# Designing a minibinder against an ESX-1 secretion-associated protein

The target is an ESX-1 secretion-associated protein from Mycobacteriaceae.

Target sequence: MSADAFLNAMDDLFGAARQHGVSHSDTVRGMTPPPAPANWQSRAAEHLQERTQSLSRTNAAFAAEDDRVRSRVDAVSAAVNQGKTQMTSIKTDYRINRARLASVPNDPEVAARIAQLDRVRMQDGANTVQHTQSNLSAAMR

Starting minibinder: SADFDFDEFFEEFEEEFEEDDDDEDKDLKKIYKAFKFVAKAPQLGLDEDELKRVFKKAARKLA

Predicted structure:
Amino acid sequence: MSADAFLNAMDDLFGAARQHGVSHSDTVRGMTPPPAPANWQSRAAEHLQERTQSLSRTNAAFAAEDDRVRSRVDAVSAAVNQGKTQMTSIKTDYRINRARLASVPNDPEVAARIAQLDRVRMQDGANTVQHTQSNLSAAMR
Amino acid sequence: SADFDFDEFFEEFEEEFEEDDDDEDKDLKKIYKAFKFVAKAPQLGLDEDELKRVFKKAARKLA
């Protein structure tokens, strides 16, 4: 039983997660309206001042909500990227070691070592997914 | 190896995905649920082909 197909399928999961929106989103553009002229005393000046204050509070609320979402996106992206890096290391090490063992054909002891390598590296991949899930749970708190 | 009902397993997975609603963090929830669900797959004693199918379907749900 070869671990190649299993590890490739896991690597695809991390790749799909990276594409699906774990990248940093564009920032919400906050705008500070200009202050009213010092000697502007008309009803229009009062409405502009009230509108300006309402826009400022609304922009501050959006900025605070965007900061919370952005912090979670960054933490999720970091967790997924860490898991992807671990999967790359597991796949690279597996392929090098399996190729070395496979260069010795028709030896039952070598075949047993290949089977053990397949099993251990599949477990390493499954553990990487479990560790990523744990890190995602922490990031989503 | 014991018989495993893939259709029943993925019906539970699809039900968790479909609980998604109009929450602000839809994409983050999809990623979390997919990894959470797939993280449980090794505990089911699946062989290589069955585990590959689980992860392949999870990747399709994210796409």

Every structure and binding outcome described here is a computational prediction, not a measurement.

## The binder's second and third helices

What does A58->K, in the binder's third helix, do to the starting design? Predicted binding is much weaker. The alanine only grazes target L13, and with lysine there the binder cannot be placed reliably on the target. A long, charged side chain may fit poorly so close to a hydrophobic surface. The starting design remains the running best.

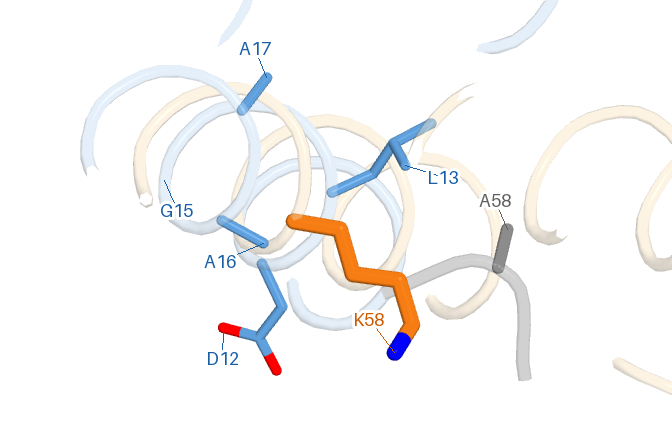
A58->K is overlaid on the earlier design's pose near target D12, L13 and A16, with the old side chain gray, the new one orange and target residues blue. Throughout, dashed lines are the polar contacts of just the one model drawn; the discussion ignores those that don't recur across predictions.

How does the binder fare with D25->N + D27->L + Y32->R + A59->L? This mutant is computed to be strongly unfavorable and is set aside. In the second helix, D25 originally forms a salt bridge with target R72, D27 rests against H20, and Y32 covers L136, S137 and M140. In the third, A59 meets target L13. The mutant has no dependable bound structure. Losing the salt bridge or bringing arginine to a largely nonpolar patch could be costly, but no substitution can be singled out.

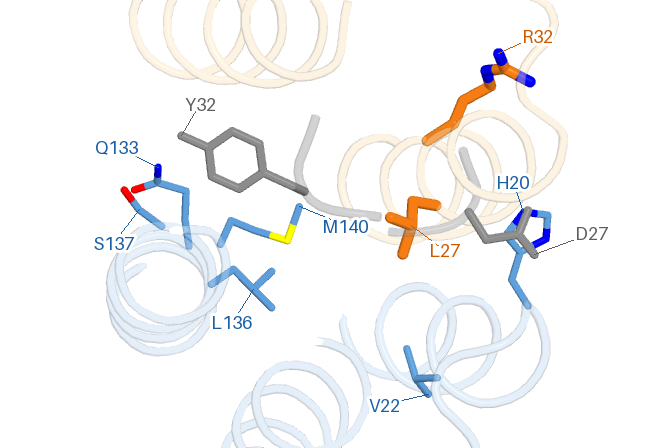
Y32->R and D27->L are overlaid on the earlier pose, with target H20, L136, S137 and M140.

What about D27->S + F35->E, both in the second helix? Predicted affinity is far lower, so neither is kept. Binder D27 lies against target H20, while the F35 ring sits among target L13, F14, A17, T132, Q133 and L136. The mutant's placement is uncertain. Burying a carboxylate in that mostly hydrophobic pocket is a plausible cause, though the serine may contribute too.

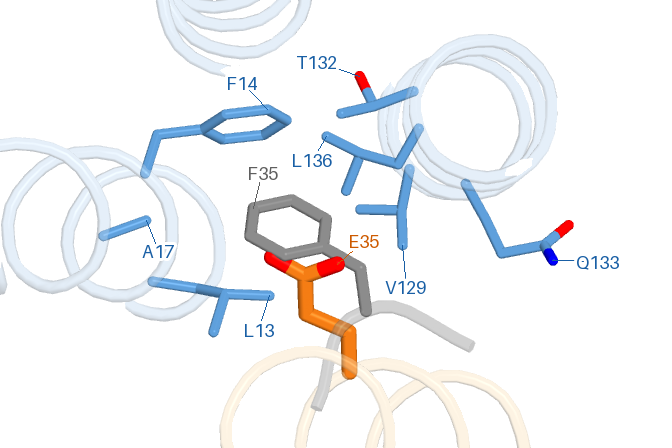
F35->E is overlaid on the earlier pose among target L13, F14, A17, T132, Q133 and L136.

Does K52->I, in the third helix, make a difference? It is predicted to strengthen binding. Lysine touches only target A5, whereas isoleucine reaches both A5 and F6. Further along the helix, binder L62 also settles against target H20. A branched hydrocarbon probably suits the methyl group of A5 and the ring of F6 better than a flexible, charged chain does. This mutant becomes the running best.

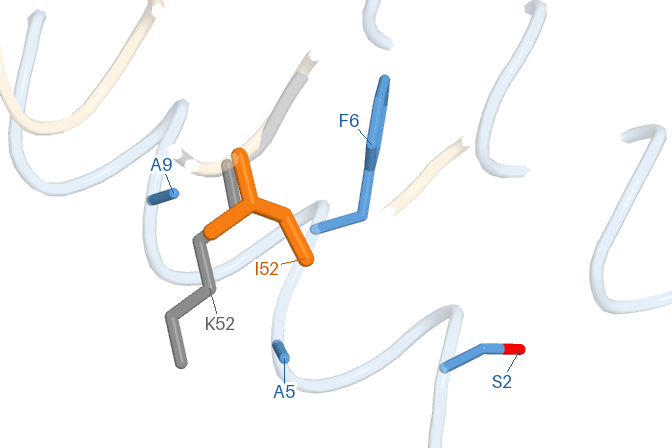
K52->I is shown beside target S2, A5, F6 and A9.

With I52 in place, what follows from P42->I in the second helix? Predicted affinity is higher. Proline makes no consistent contact, but isoleucine lies against target A126, V129 and Q130. Binder V38 also gains contact with target V129, while binder A59 loses L13. The added nonpolar contact is a likely explanation, and replacing proline, which lacks a backbone NH, may also steady the helix. I42 is carried forward.

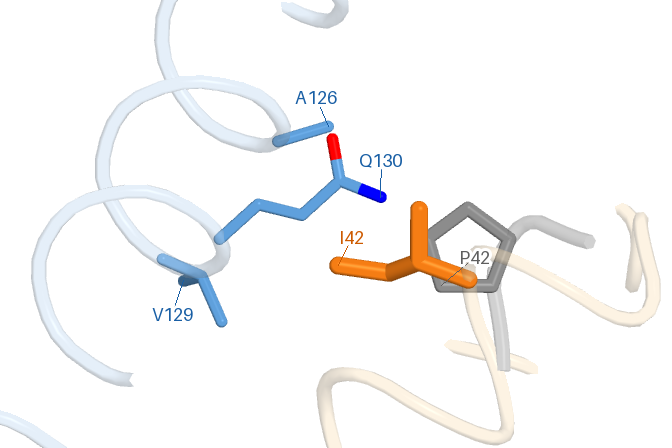
P42->I is shown with target A126, V129 and Q130.

## Around the target's M1 and H20

What happens when D49->E lengthens an acidic side chain in the third helix? The substitution is predicted to be neutral. Aspartate only brushes target M1, and glutamate finds no lasting partner. With the charge preserved and so little contact at stake, there is presumably little to change. The running best keeps D49.

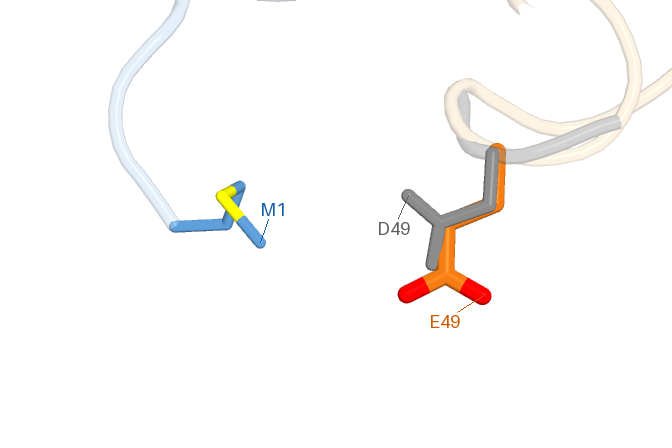
D49->E is shown near target M1.

How does the second helix respond to I31->V? Predicted binding is about the same. Isoleucine contacts target H20, V76 and L136. The smaller valine keeps H20 and L136 and trades V76 for A17, so one nonpolar contact may make up for another. The substitution is not adopted.

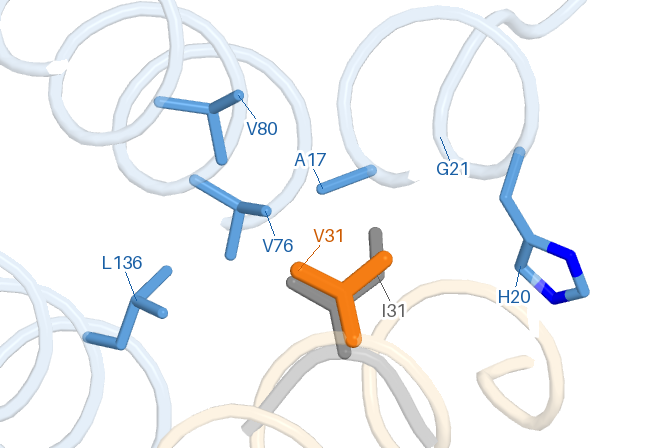
I31->V is shown among target A17, H20, V76 and L136.

And if the same position turns polar, with I31->N? Predicted affinity again changes little. Asparagine gives up the isoleucine's contacts, but sits against target A17 and hydrogen-bonds to its backbone. Nearby, binder K30 reaches target H20, and binder D27 exchanges its packing against H20 for a backbone hydrogen bond. These new interactions may offset the lost hydrophobic contact. I31 stays in the running best.

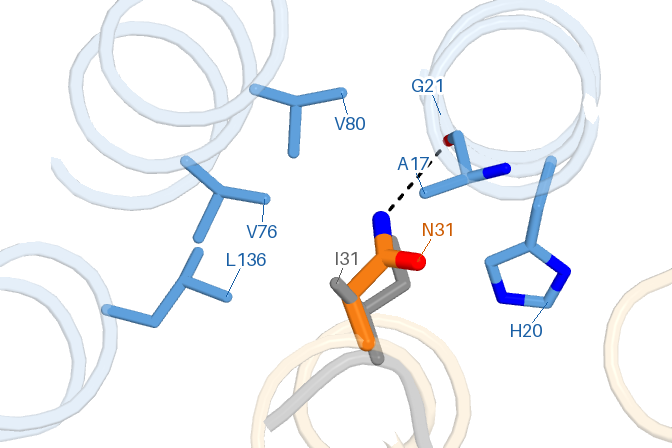
I31->N is shown among target A17, H20, G21, V76 and L136.

What is the effect of L62->K, near the end of the third helix? It is predicted to weaken binding greatly, and leucine is retained. Both residues contact target A16, A17 and H20 and make a backbone hydrogen bond to H20. Elsewhere, binder I31 gains target A17 and binder D27 no longer leans on H20. These shifts do not explain so large an effect. One possibility is that lysine pays to shed water in a spot that leucine fills easily.

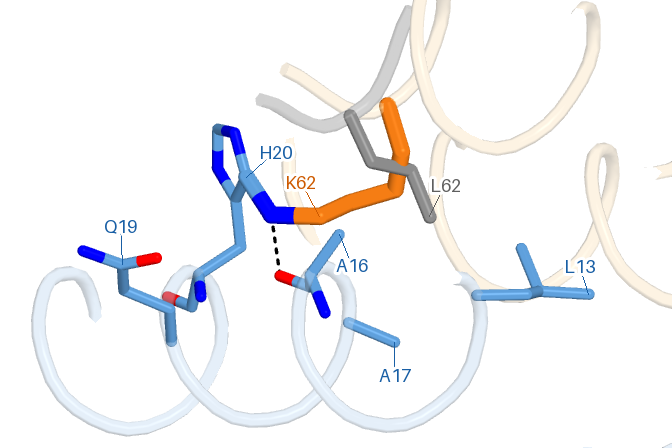
L62->K is shown beside target A16, A17, Q19 and H20.

Where does D27->S + L51->I, spanning the second and third helices, lead? The pair is predicted to be highly deleterious and is dropped. In the running best, D27 hydrogen-bonds to target H20 and lies against H20 and H24, whereas serine hardly reaches H20. Binder position 51 contacts target F6 with either side chain.

Other binder residues shift as well: F55 trades target F6 for L13, L62 loses its packing against H20, and I31 gains A17. The lost histidine contacts may matter, but so may isoleucine's different branching.

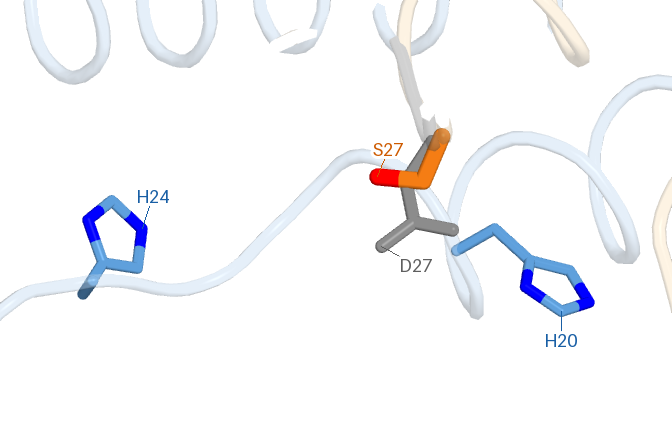
D27->S is shown with target H20 and H24.

## The central pocket and its flanks

What comes of D20->I + F35->L, one in a binder loop and one in the second helix? Predicted binding is stronger, making this the running best. Binder position 20 has no persistent target contact before or after. Leucine at 35 keeps only target F14 and L136 from the ring's pocket.

Meanwhile, binder E24 gains target V69, K30 gains H20 and A59 regains L13, while I42 loses Q130. The contacts offer no clear reason for the gain, and neither substitution can take sole credit. The pocket does appear to accept a smaller hydrophobic residue.

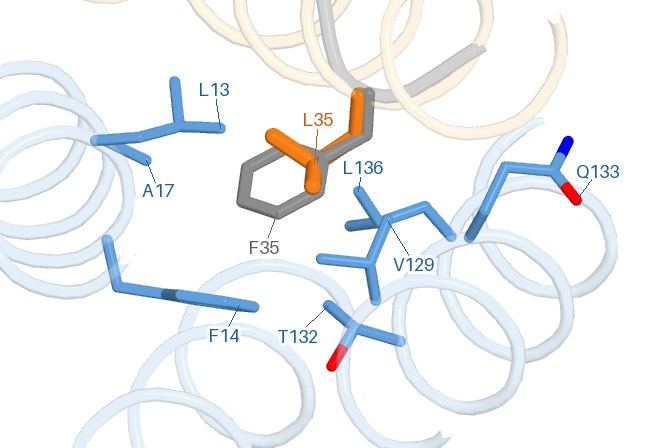
F35->L is shown among target L13, F14, A17, T132, Q133 and L136.

How does D49->E behave in this new background? It is computed to be neutral once more. Aspartate now rests against target M1, and glutamate loses that contact at no evident cost, which suggests that it contributes little. The running best is unchanged.

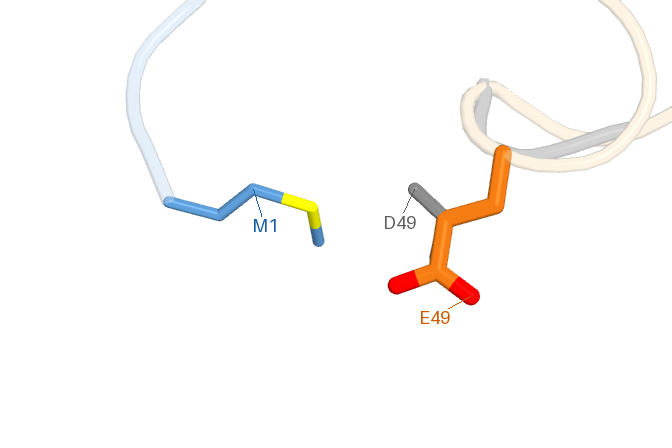
D49->E is shown beside target M1.

What does L35->F + F37->L + D49->E + F55->A do across the second and third helices? The combination is computed to be favorable. The restored F35 again adds target L13, A17, T132 and Q133 to F14 and L136. Binder position 37 has no regular target partner in either form, and position 49 touches target M1 in both. Alanine at 55 keeps target A9 and M10 but gives up F6.

Binder I52 now extends to target A9 and I42 recovers Q130, while K30 loses H20, I31 loses L136 and A59 loses its steady contact with L13. Less bulk at 55 may let the helices seat differently around the ring at 35, although no mutant isolates that effect. All four substitutions enter the running best.

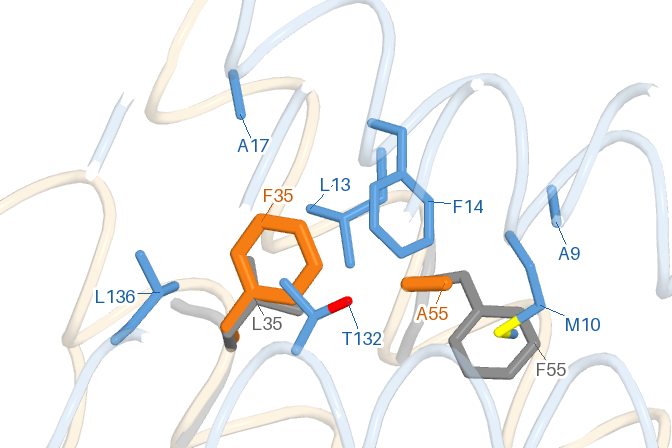
L35->F and F55->A are shown with target A9, M10, L13, F14, A17, T132 and L136.

What if the loop substitution E24->F comes with Y32->D + I52->E + A55->F in the helices? Predicted affinity is much lower, and the mutant is discarded. Phenylalanine at 24 keeps contact with target V69 and removes a negative charge close to target E65. However, aspartate at 32 loses target L136 and S137, holding only M140, and glutamate at 52 loses F6 and A9, holding only A5.

The ring at 55 regains target F6, and binder I31, K36 and A59 pick up L136, Q133 and L13, respectively. Putting acids on two largely nonpolar patches plausibly outweighs those gains, though the individual effects cannot be separated.

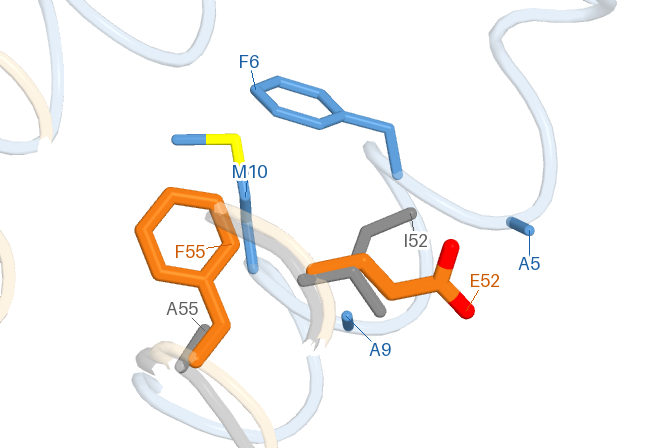
I52->E and A55->F are shown beside target A5, F6, A9 and M10.

How do the second and third helices take K30->L + A34->R + E48->Y + E49->W? Binding is predicted to be far weaker, so none is kept. Beforehand, binder K30 and A34 just skim target H20 and L13, respectively. Binder E48 lies against target M1, F6 and M122, and E49 touches M1. The mutant yields no trustworthy arrangement on the target. Arginine beside L13 recalls the lysine tried at binder position 58, but the bulky aromatics could also disturb the fit.

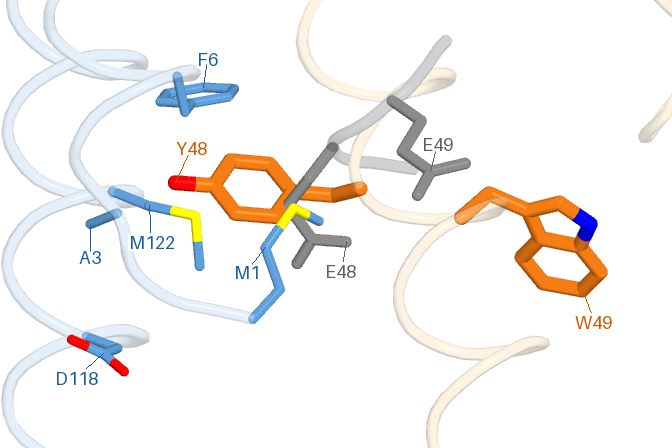
E48->Y and E49->W are overlaid on the earlier pose near target M1, F6, D118 and M122.

What results from D25->W + I31->D + Y32->L + A59->Y in the same two helices? The set is predicted to be strongly deleterious, and the running best stands. It replaces the salt-bridge partner of target R72, the isoleucine against H20 and V76, and the tyrosine over L136, S137 and M140. It also puts a large ring where alanine lightly meets target D12, L13 and A16. With no reliable complex to inspect, the cause stays open. Tolerance of neutral asparagine at binder position 31 need not extend to charged aspartate.

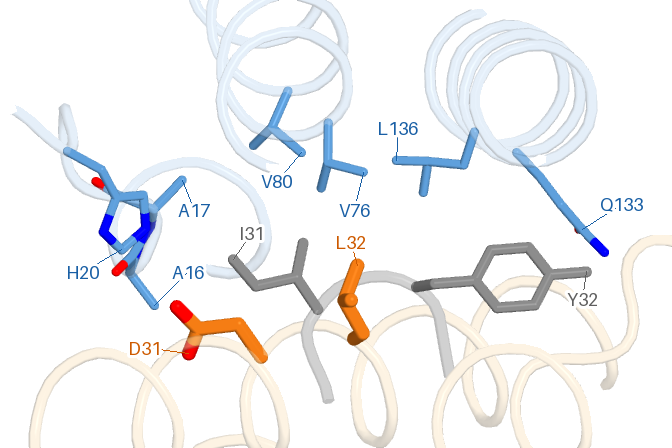
I31->D and Y32->L are shown with target A17, H20, V76, Q133 and L136.

## The whole interface

The best design overall carries D20->I + F37->L + P42->I + D49->E + K52->I + F55->A, and its predicted binding is much stronger than that of the starting design.

Final sequence: SADFDFDEFFEEFEEEFEEIDDDEDKDLKKIYKAFKLVAKAIQLGLDEEELIRVAKKAARKLA

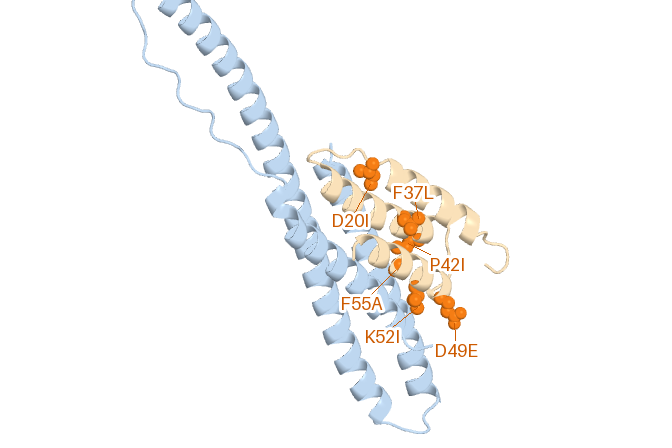
The final complex is shown with the target pale blue, the binder pale orange and the side chains that differ from the start as orange spheres.

The predictions favor a mostly hydrophobic face across two binder helices. On the second helix, F35 fills the pocket around target L13, F14 and L136, where leucine is also accommodated. Binder L28 lies against target R72, V73, V76 and M140, Y32 covers L136 and M140, and V38 meets M10, L13 and V129. On the third helix, L51 contacts target F6, a small alanine suffices at 55, and leucine is much preferred to lysine at 62. The clearest predicted gains, each isolated by a single substitution, come from isoleucine at 42, against target A126 and V129, and at 52, against A5 and F6.

Polar contacts border this face, with binder D25 pairing with target R72 and D27 hydrogen-bonding to H20. The predictions favor keeping both aspartates, although each is only ever replaced alongside other substitutions. There is more freedom at binder position 31, which accepts isoleucine, valine or asparagine, and at 49, which accepts either acid.

Above all, the predictions disfavor new charges on the nonpolar face. The evidence is direct for lysine at binder positions 58 and 62, and suggestive, from combined substitutions, for charged residues at 31, 32, 34, 35 and 52.